Side-chain requirements of a minibinder for secondary thiamine-phosphate synthase enzyme

The site considered here, on secondary thiamine-phosphate synthase enzyme, posed the problem of recognising a surface that is largely polar and acidic. Much of it consists of loops, where carboxylates and backbone groups lie alongside a tryptophan and a few other nonpolar side chains. Polar groups give up favourable contacts with water when a complex forms, so a binder must supply well-placed partners in return while holding its own fold. All structures and outcomes described here were computed rather than measured, with each mutation judged from a model of the complex.

The target sequence was: MQITLETEQRLTTVDLTDRVADAVSSDIDRGLCTVFVAHTTAAVLLQEDEARLRTDLEDFFAALVPDEGHAHDQLDGNADSHLRASIIGPSVTIPVENGSLAMGTWQSVLLAEFDGPRTRTVSVTTVRDEAE

The 80-residue starting binder was: NDPNAFPTPEANERARQRALVLLRGMIAYYRAVGHPSLQNPIDQDRELLDLAERGIFDLHVWKVVKRNVRRAVKIAKHFQ

The predicted pose of the binder on its target:
Amino acid sequence: MQITLETEQRLTTVDLTDRVADAVSSDIDRGLCTVFVAHTTAAVLLQEDEARLRTDLEDFFAALVPDEGHAHDQLDGNADSHLRASIIGPSVTIPVENGSLAMGTWQSVLLAEFDGPRTRTVSVTTVRDEAE
Amino acid sequence: NDPNAFPTPEANERARQRALVLLRGMIAYYRAVGHPSLQNPIDQDRELLDLAERGIFDLHVWKVVKRNVRRAVKIAKHFQ
Repeated sequence: MQITLETEQRLTTVDLTDRVADAVSSDIDRGLCTVFVAHTTAAVLLQEDEARLRTDLEDFFAALVPDEGHAHDQLDGNADSHLRASIIGPSVTIPVENGSLAMGTWQSVLLAEFDGPRTRTVSVTTVRDEAE
Repeated sequence: NDPNAFPTPEANERARQRALVLLRGMIAYYRAVGHPSLQNPIDQDRELLDLAERGIFDLHVWKVVKRNVRRAVKIAKHFQ
């Protein structure tokens, strides 16, 4: 299952929770759902999607890595975006129970964009628990 | 300027009252199904219910309640 989305700012987060949940089959008793972004300048994480915390997260990501002064900038001018993405990582894995994501009450699936605006593709892969 | 505030106090109260109905209904449904794996959804909706009953309720809490309604539909389809 693939999700395609347009990001609108250079550094931003996008809530994917509903789209990921919709991709999980309701007939899965138990399993795992992996959400993966196949891009070197974006990441996926689980976090609370609360407006003030989103601002804090985005400010934190901006502060972790200087925007300039990296060797890769000689090629593309976006080394900071690559470094931020590598810290967070490209995927999360979420338990599935009773045809739904078994996340905590306040957890959301977030795409973190570090080099937008861009078109991003996110894969949602489900594996059934075949316990007998 | 609170990003989690409803446009008006009246909109907040209408959403809070609707959230109370939805949360109580989902909890009752999960208990009627009786499957052990539904205890986590019950506990989560009880947490939200306590917040809403105490008047701790804004757009962020409401978003989570609506998400849990969508989950309840998926759970209901699973147990059909």

In the starting model, the binder's second and third helices met the target loop containing T105 and W106. The third helix also reached the target's acidic residues D18, D29 and D49, while the binder's N-terminal loop lay against target residues E50 to R52. Each trial was made from, and compared with, the best design so far, initially the starting design.

The first trial introduced E47Q+L51R in the second helix. Binder E47 had formed hydrogen bonds with target T105 and W106, and both E47 and L51 had rested against W106. With these mutations in place, the binder was predicted to fall far short of the starting design. Q47 only grazed T105, R51 still lay against W106, and binder K74 lost its bond to the backbone of target V24. The lost hydrogen bonds at position 47 were a plausible cause, although the new charge at position 51 may have contributed.

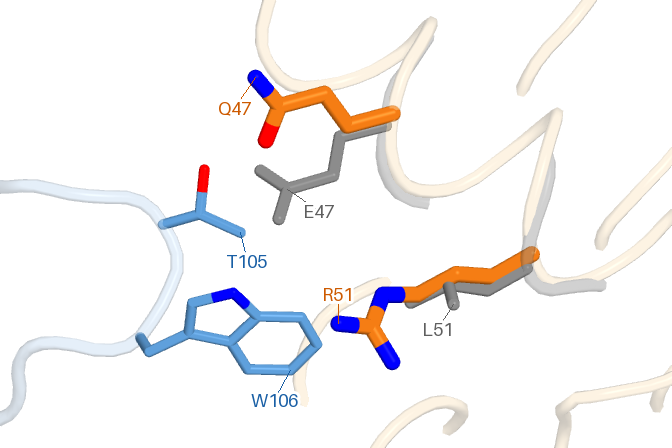
E47Q+L51R beside target T105 and W106, with old side chains in gray, new ones in orange and target residues in blue. In every panel, a dashed line is a polar contact in that particular model; a bond that most other predictions lack is treated as absent in the text.

The second trial made A72F, at a third-helix position with no persistent target contact. Binding was expected to decrease sharply. F72 did not engage the target either, so the contacts offered no explanation; the large ring may have disturbed the binder's own packing.

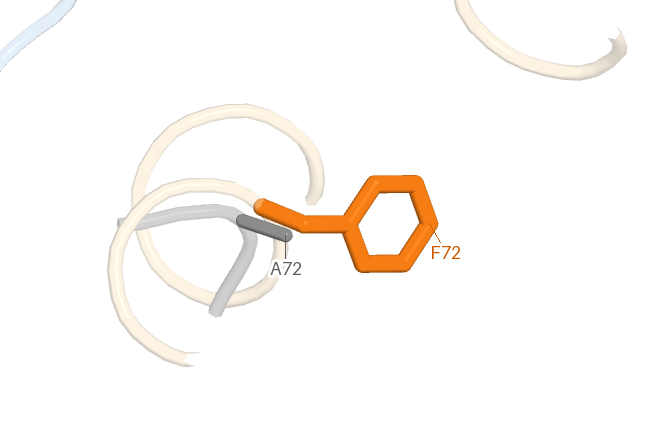
A72F, with no target residue close enough to be drawn.

The third trial tested N12Q in the first helix, where the asparagine had no steady partner on the target. This sequence was predicted to bind much more loosely, and it could not be placed reliably on the target. Any effect of the extra methylene group was presumably indirect.

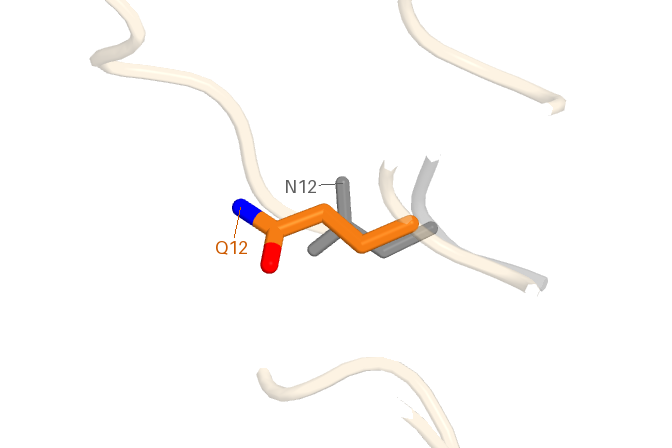
N12Q, with no target residue within drawing range.

The fourth trial combined E47D+K74Q. Binder E47 had bonded to target T105 and W106, and K74, in the third helix, to the backbone of target A21 and V24. The variant underperformed the best design so far in the prediction. D47 made no lasting contact and Q74 lay against target S25, while binder Q44 lost its packing against T105 and H78 its bond to the S26 backbone. Both replacements were shorter and probably could not reach the original partners, but their effects were not separable here.

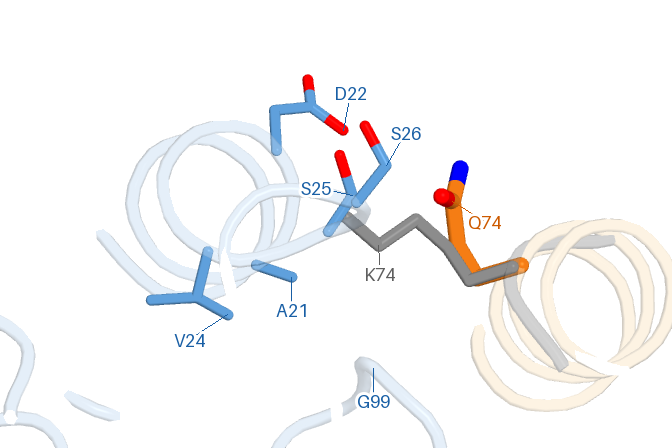
K74Q among target A21, D22, V24, S25 and S26.

The fifth trial introduced L48M, replacing a second-helix leucine that had nestled against target T105 and W106. Expected binding fell steeply, and no dependable arrangement of the complex emerged. Methionine is also hydrophobic, but unbranched and more flexible, which suggested that shape mattered here as well as nonpolar character.

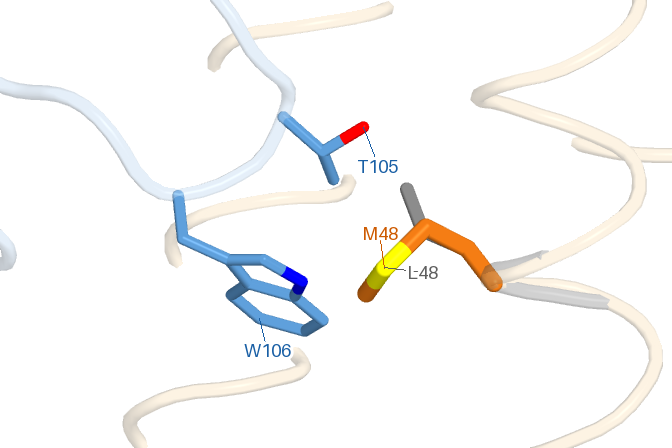
L48M, overlaid on the earlier design's pose, beside target T105 and W106.

The sixth trial paired N4Y+R70V. Binder N4, in the N-terminal loop, had made a hydrogen bond to target E50, and R70, in the third helix, a salt bridge to target D18. The modelled binding was far looser. Y4 lay against E50 and A51 and bonded to the A51 backbone, whereas V70 had no regular partner. Binder V64, K74 and H78 also lost contacts with target T105, V24 and S26, respectively. The tyrosine's new contacts may have been poor compensation for the salt bridge, though neither mutation was tested alone.

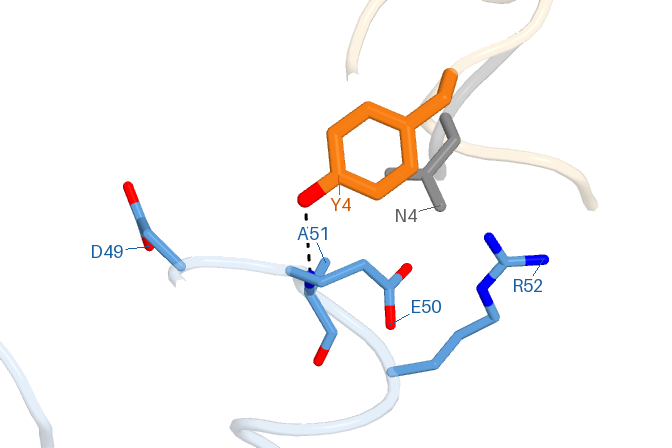
N4Y near target D49, E50, A51 and R52.

The seventh trial made K63F in the third helix, where the lysine had formed a salt bridge with target D49. With this mutation, the binder was predicted to perform much worse, and its position on the target became uncertain. A phenyl ring can neither balance a carboxylate's charge nor donate a conventional hydrogen bond, which probably left D49 poorly satisfied.

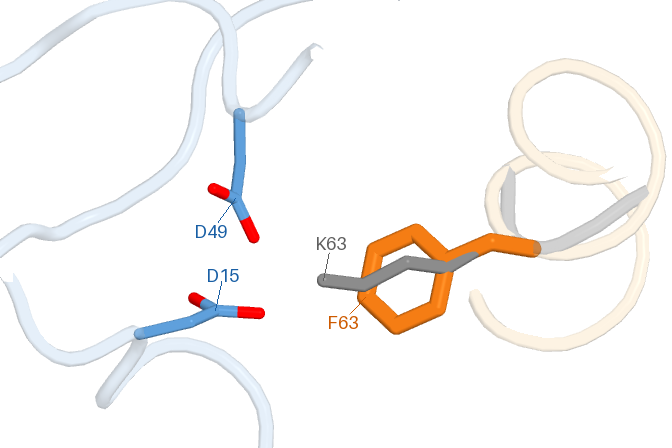
K63F, overlaid on the earlier design's pose, near target D15 and D49.

The eighth trial tested K74D, at the lysine that had bonded to the backbone of target A21 and V24. Binding was expected to decline greatly, and the model gave no trustworthy complex. Backbone carbonyls need a donor, which aspartate is not, and its negative charge may also have been repelled by nearby target D22.

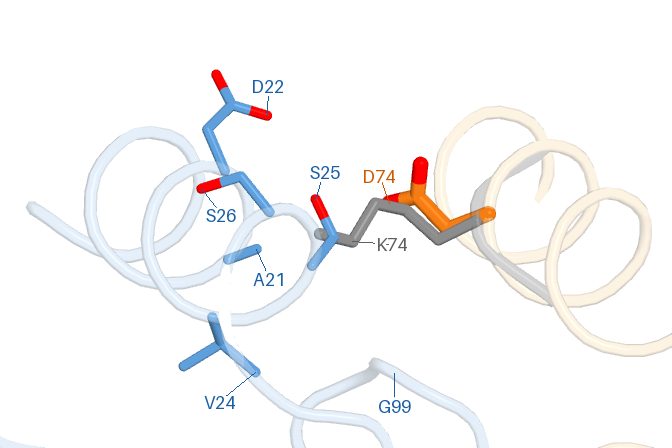
K74D near target A21, D22, V24 and S26.

The ninth trial introduced K74F+I75T, altering the same backbone-bonding lysine and an adjacent isoleucine that had brushed target N98 and S100. The sequence was predicted to bind far more weakly, with no well-defined placement. Like the other replacements at position 74, phenylalanine removed a long, positively charged donor. Threonine, which favours helices only weakly, may have added to the loss.

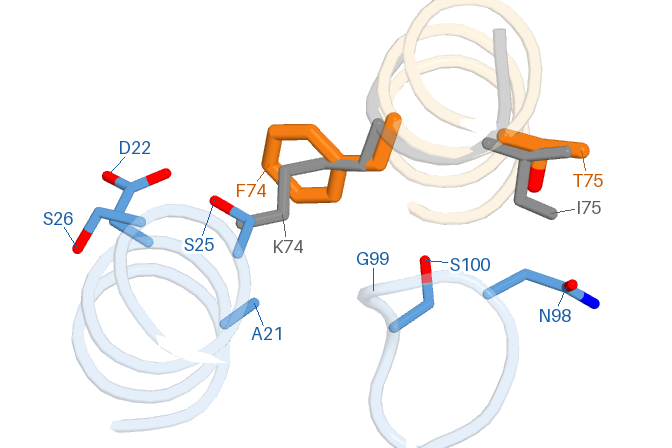
K74F+I75T near target A21, D22, S25, N98 and S100.

The tenth trial combined L48E+V61A. Binder L48 had sat against target T105 and W106, while V61, in the third helix, had been in marginal contact with W106. The variant trailed the best design so far by a wide predicted margin, and the complex could not be modelled with confidence. A charge in place of leucine and a smaller residue in place of valine probably reduced the nonpolar cover of the tryptophan, in unknown shares.

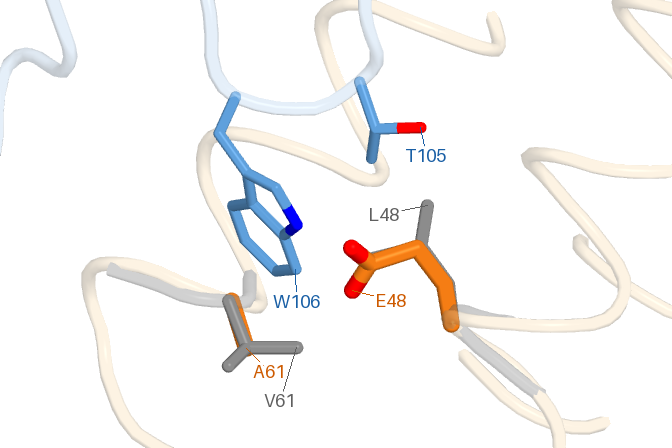
L48E+V61A, overlaid on the earlier design's pose, beside target T105 and W106.

The eleventh trial paired P3T+R67V. Binder P3, in the N-terminal loop, had leaned on target A51, and R67, in the third helix, had bonded to the backbone of target T105 and Q107. Computed binding dropped heavily, and no reliable binding mode was found. The valine side chain cannot make such hydrogen bonds, though the loss of proline's rigidity may also have counted.

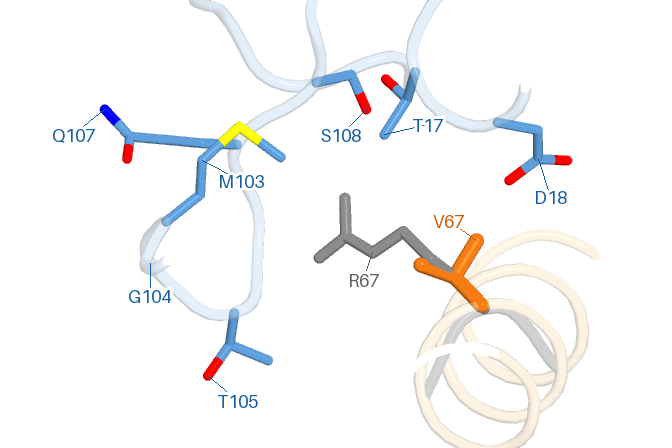
R67V, overlaid on the earlier design's pose, near target T17, T105, Q107 and S108.

The twelfth trial made N4D+R67K, changing the binder's partners for target E50 and for the T105 and Q107 backbone. This sequence was predicted to bind much less tightly, and its placement was unresolved. Lysine kept the charge but lacked arginine's reach and broad array of donors, while D4 would have brought a negative charge close to E50. Either could have been responsible.

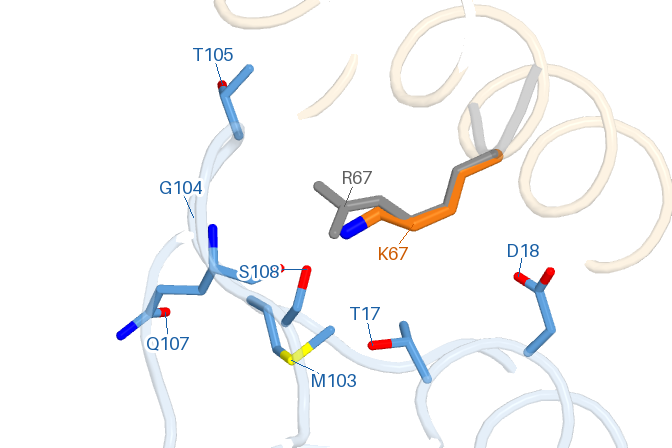
R67K, overlaid on the earlier design's pose, near target T17, T105, Q107 and S108.

The thirteenth trial tested L48T, at the leucine lying against target T105 and W106. With threonine in place, the binder did far worse in the prediction. T48 made only slight contact with T105 and no longer met W106, and binder V64 lost its contact with T105. Together with the methionine and glutamate variants, this suggested a need for leucine's particular size and branched, nonpolar shape.

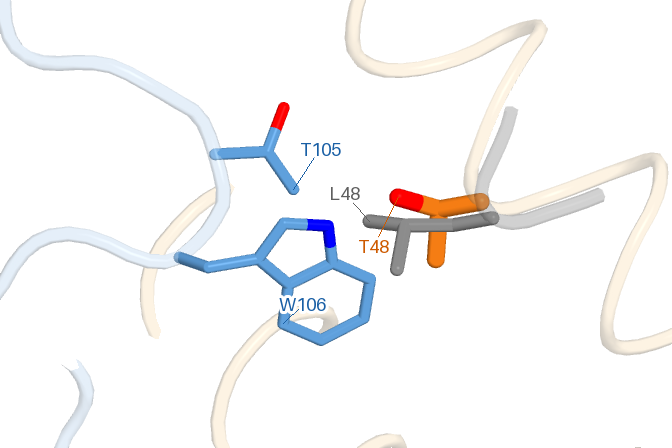
L48T beside target T105 and W106.

The fourteenth trial introduced R67Q alone, replacing the arginine bonded to the backbone of target T105 and Q107. Binding was expected to weaken drastically, and the binder again had no credible placement. Glutamine can donate hydrogen bonds but is shorter and neutral. This result isolated position 67 and, with the valine and lysine variants, pointed to a need for the long guanidinium side chain.

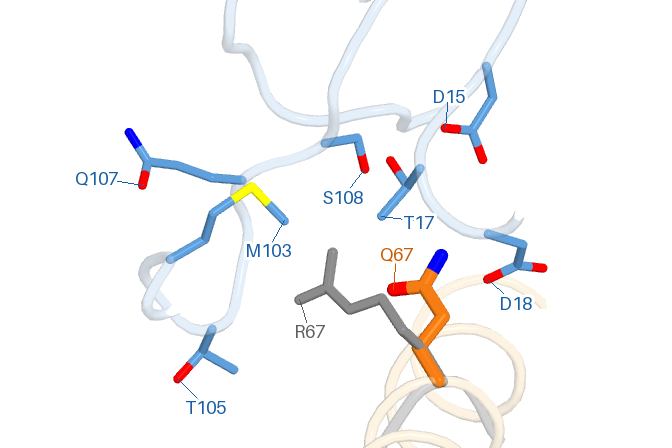
R67Q, overlaid on the earlier design's pose, near target T17, D18, T105 and Q107.

The fifteenth trial combined R31E+P41V, in the first and second helices, where neither residue had a persistent target contact. The sequence was predicted to bind more tightly and became the best design so far. The new residues also stayed clear of the target. Binder K74 exchanged its backbone bonds for a salt bridge with target D22 and contact with S25, I75 settled against target N98, and V64 lost contact with T105. Removing a helical proline or changing the surface charge may have helped the binder's fold, but neither mutation could be credited alone.

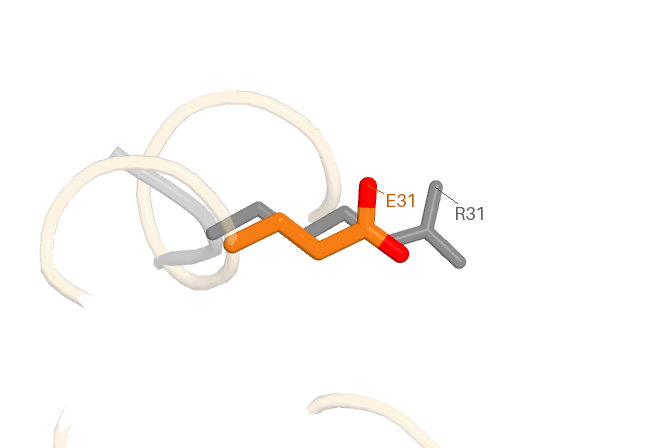
R31E, with no target residue close enough to be drawn.

The sixteenth trial added P7A to that design, at an N-terminal loop position lacking steady target contacts. The variant was predicted to outperform the best design so far and took its place, carrying R31E+P41V+P7A forward. A7 did not engage the target. Binder H60 gained a bond to the backbone of target D49, K74 returned from D22 and S25 to the A21 and V24 backbone, and I75 lost its packing against N98. A less constrained loop may have let the binder settle differently, although the contacts did not establish this.

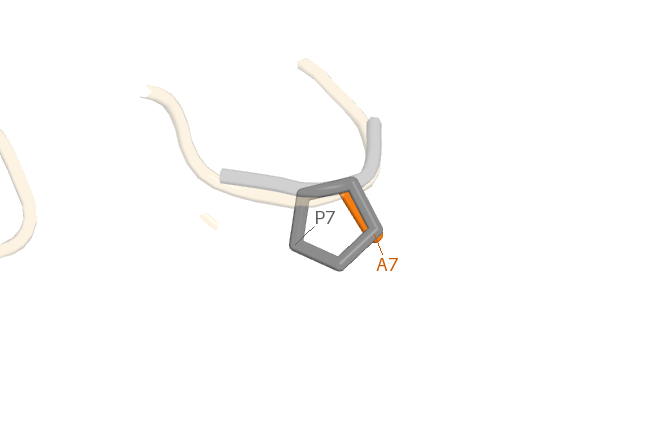
P7A, with no target residue within drawing range.

The seventeenth trial made N12Q+N68Q, in the first and third helices, where neither asparagine had a regular target partner. Binding was expected to decrease relative to the best design so far. Neither glutamine engaged the target. Binder R71 gained a bond to the backbone of target L101, but binder D2, P3 and N4 lost their contacts with target R52, A51 and E50, suggesting a displaced N-terminal loop.

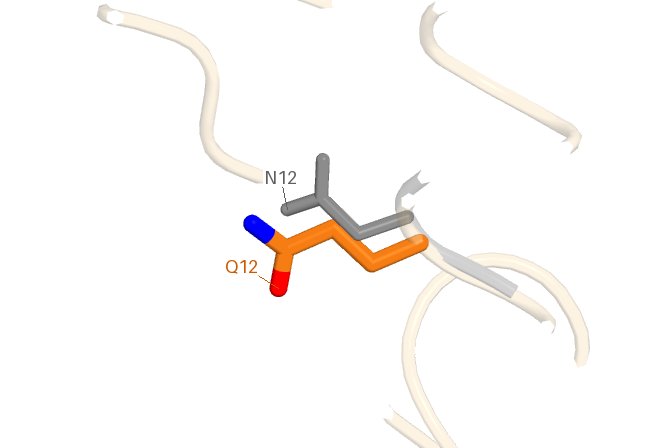
N12Q from the paired variant, with no target residue near enough to be drawn.

The eighteenth trial tested N12Q alone in the current design, again at a residue without target contacts. The modelled binding was looser. Q12 remained off the interface, and the same D2, P3 and N4 contacts disappeared, so their loss did not require N68Q. N12 may have helped to position the N-terminal loop, an indirect role that would also fit the third trial.

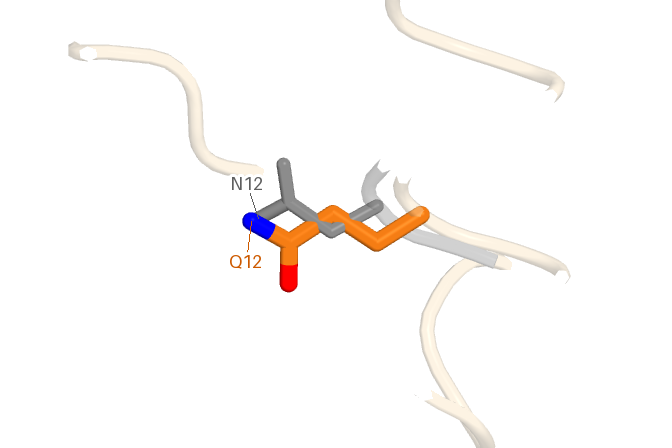
N12Q alone, with no target residue close enough to be drawn.

The nineteenth trial introduced E47D alone, at the glutamate bonded to target T105 and W106. With aspartate in place, the binder was predicted to underperform the best design so far. D47 held no steady contact, as in the fourth trial. Its charge was unchanged, so lost reach was the likely cause. Since glutamine had also failed to keep these bonds, albeit alongside L51R, both length and the carboxylate appeared to matter.

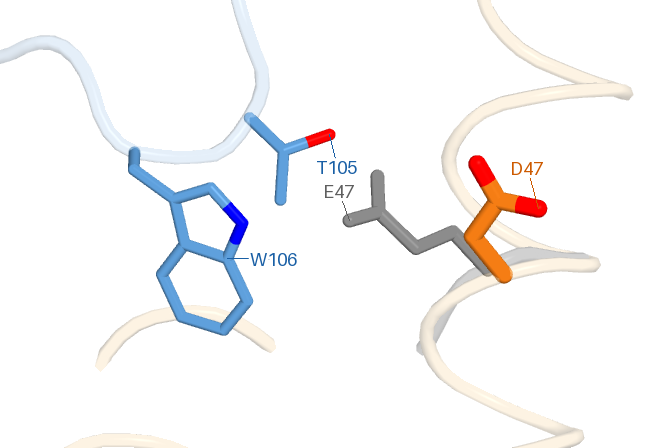
E47D beside target T105 and W106.

The best design overall was that of the sixteenth trial, carrying P7A+R31E+P41V. It was predicted to bind better than the starting design, with a confidently modelled interface.

Its sequence was: NDPNAFATPEANERARQRALVLLRGMIAYYEAVGHPSLQNVIDQDRELLDLAERGIFDLHVWKVVKRNVRRAVKIAKHFQ

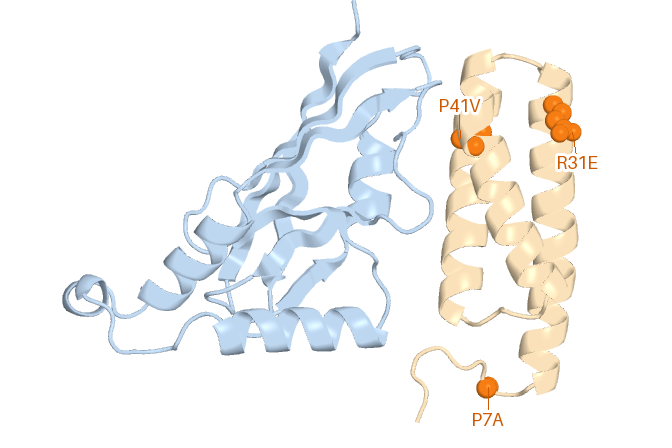
The final complex, with the target in pale blue, the binder in pale orange and side chains that differ from the start as orange spheres.

Taken together, the predictions favoured a close fit around target T105 and W106, with leucine at binder position 48 and glutamate at 47, supported by Q44, L51, H60 and V64. Along the third helix they favoured long, positively charged donors: K63 for target D49, R67 for the T105 and Q107 backbone, and K74 for the region from A21 to V24. Binder R70 paired with target D18, though it was never changed alone. At the edges, binder D2, P3 and N4 met target E50 to R52, while S37, H78 and F79 met target N98, contacts that were not tested individually.

The predictions disfavoured shortening, neutralising or reversing the charged side chains tested at the interface, and even conservative replacements such as L48M and E47D fared poorly. They also argued against phenylalanine at position 72 and glutamine at 12, although neither position contacted the target. The only predicted gains came from mutations outside the interface, in variants that each removed a proline. What the models favoured for this target was thus a preserved set of leucine, glutamate and basic side chains, with cautious adjustment of the scaffold that presented them.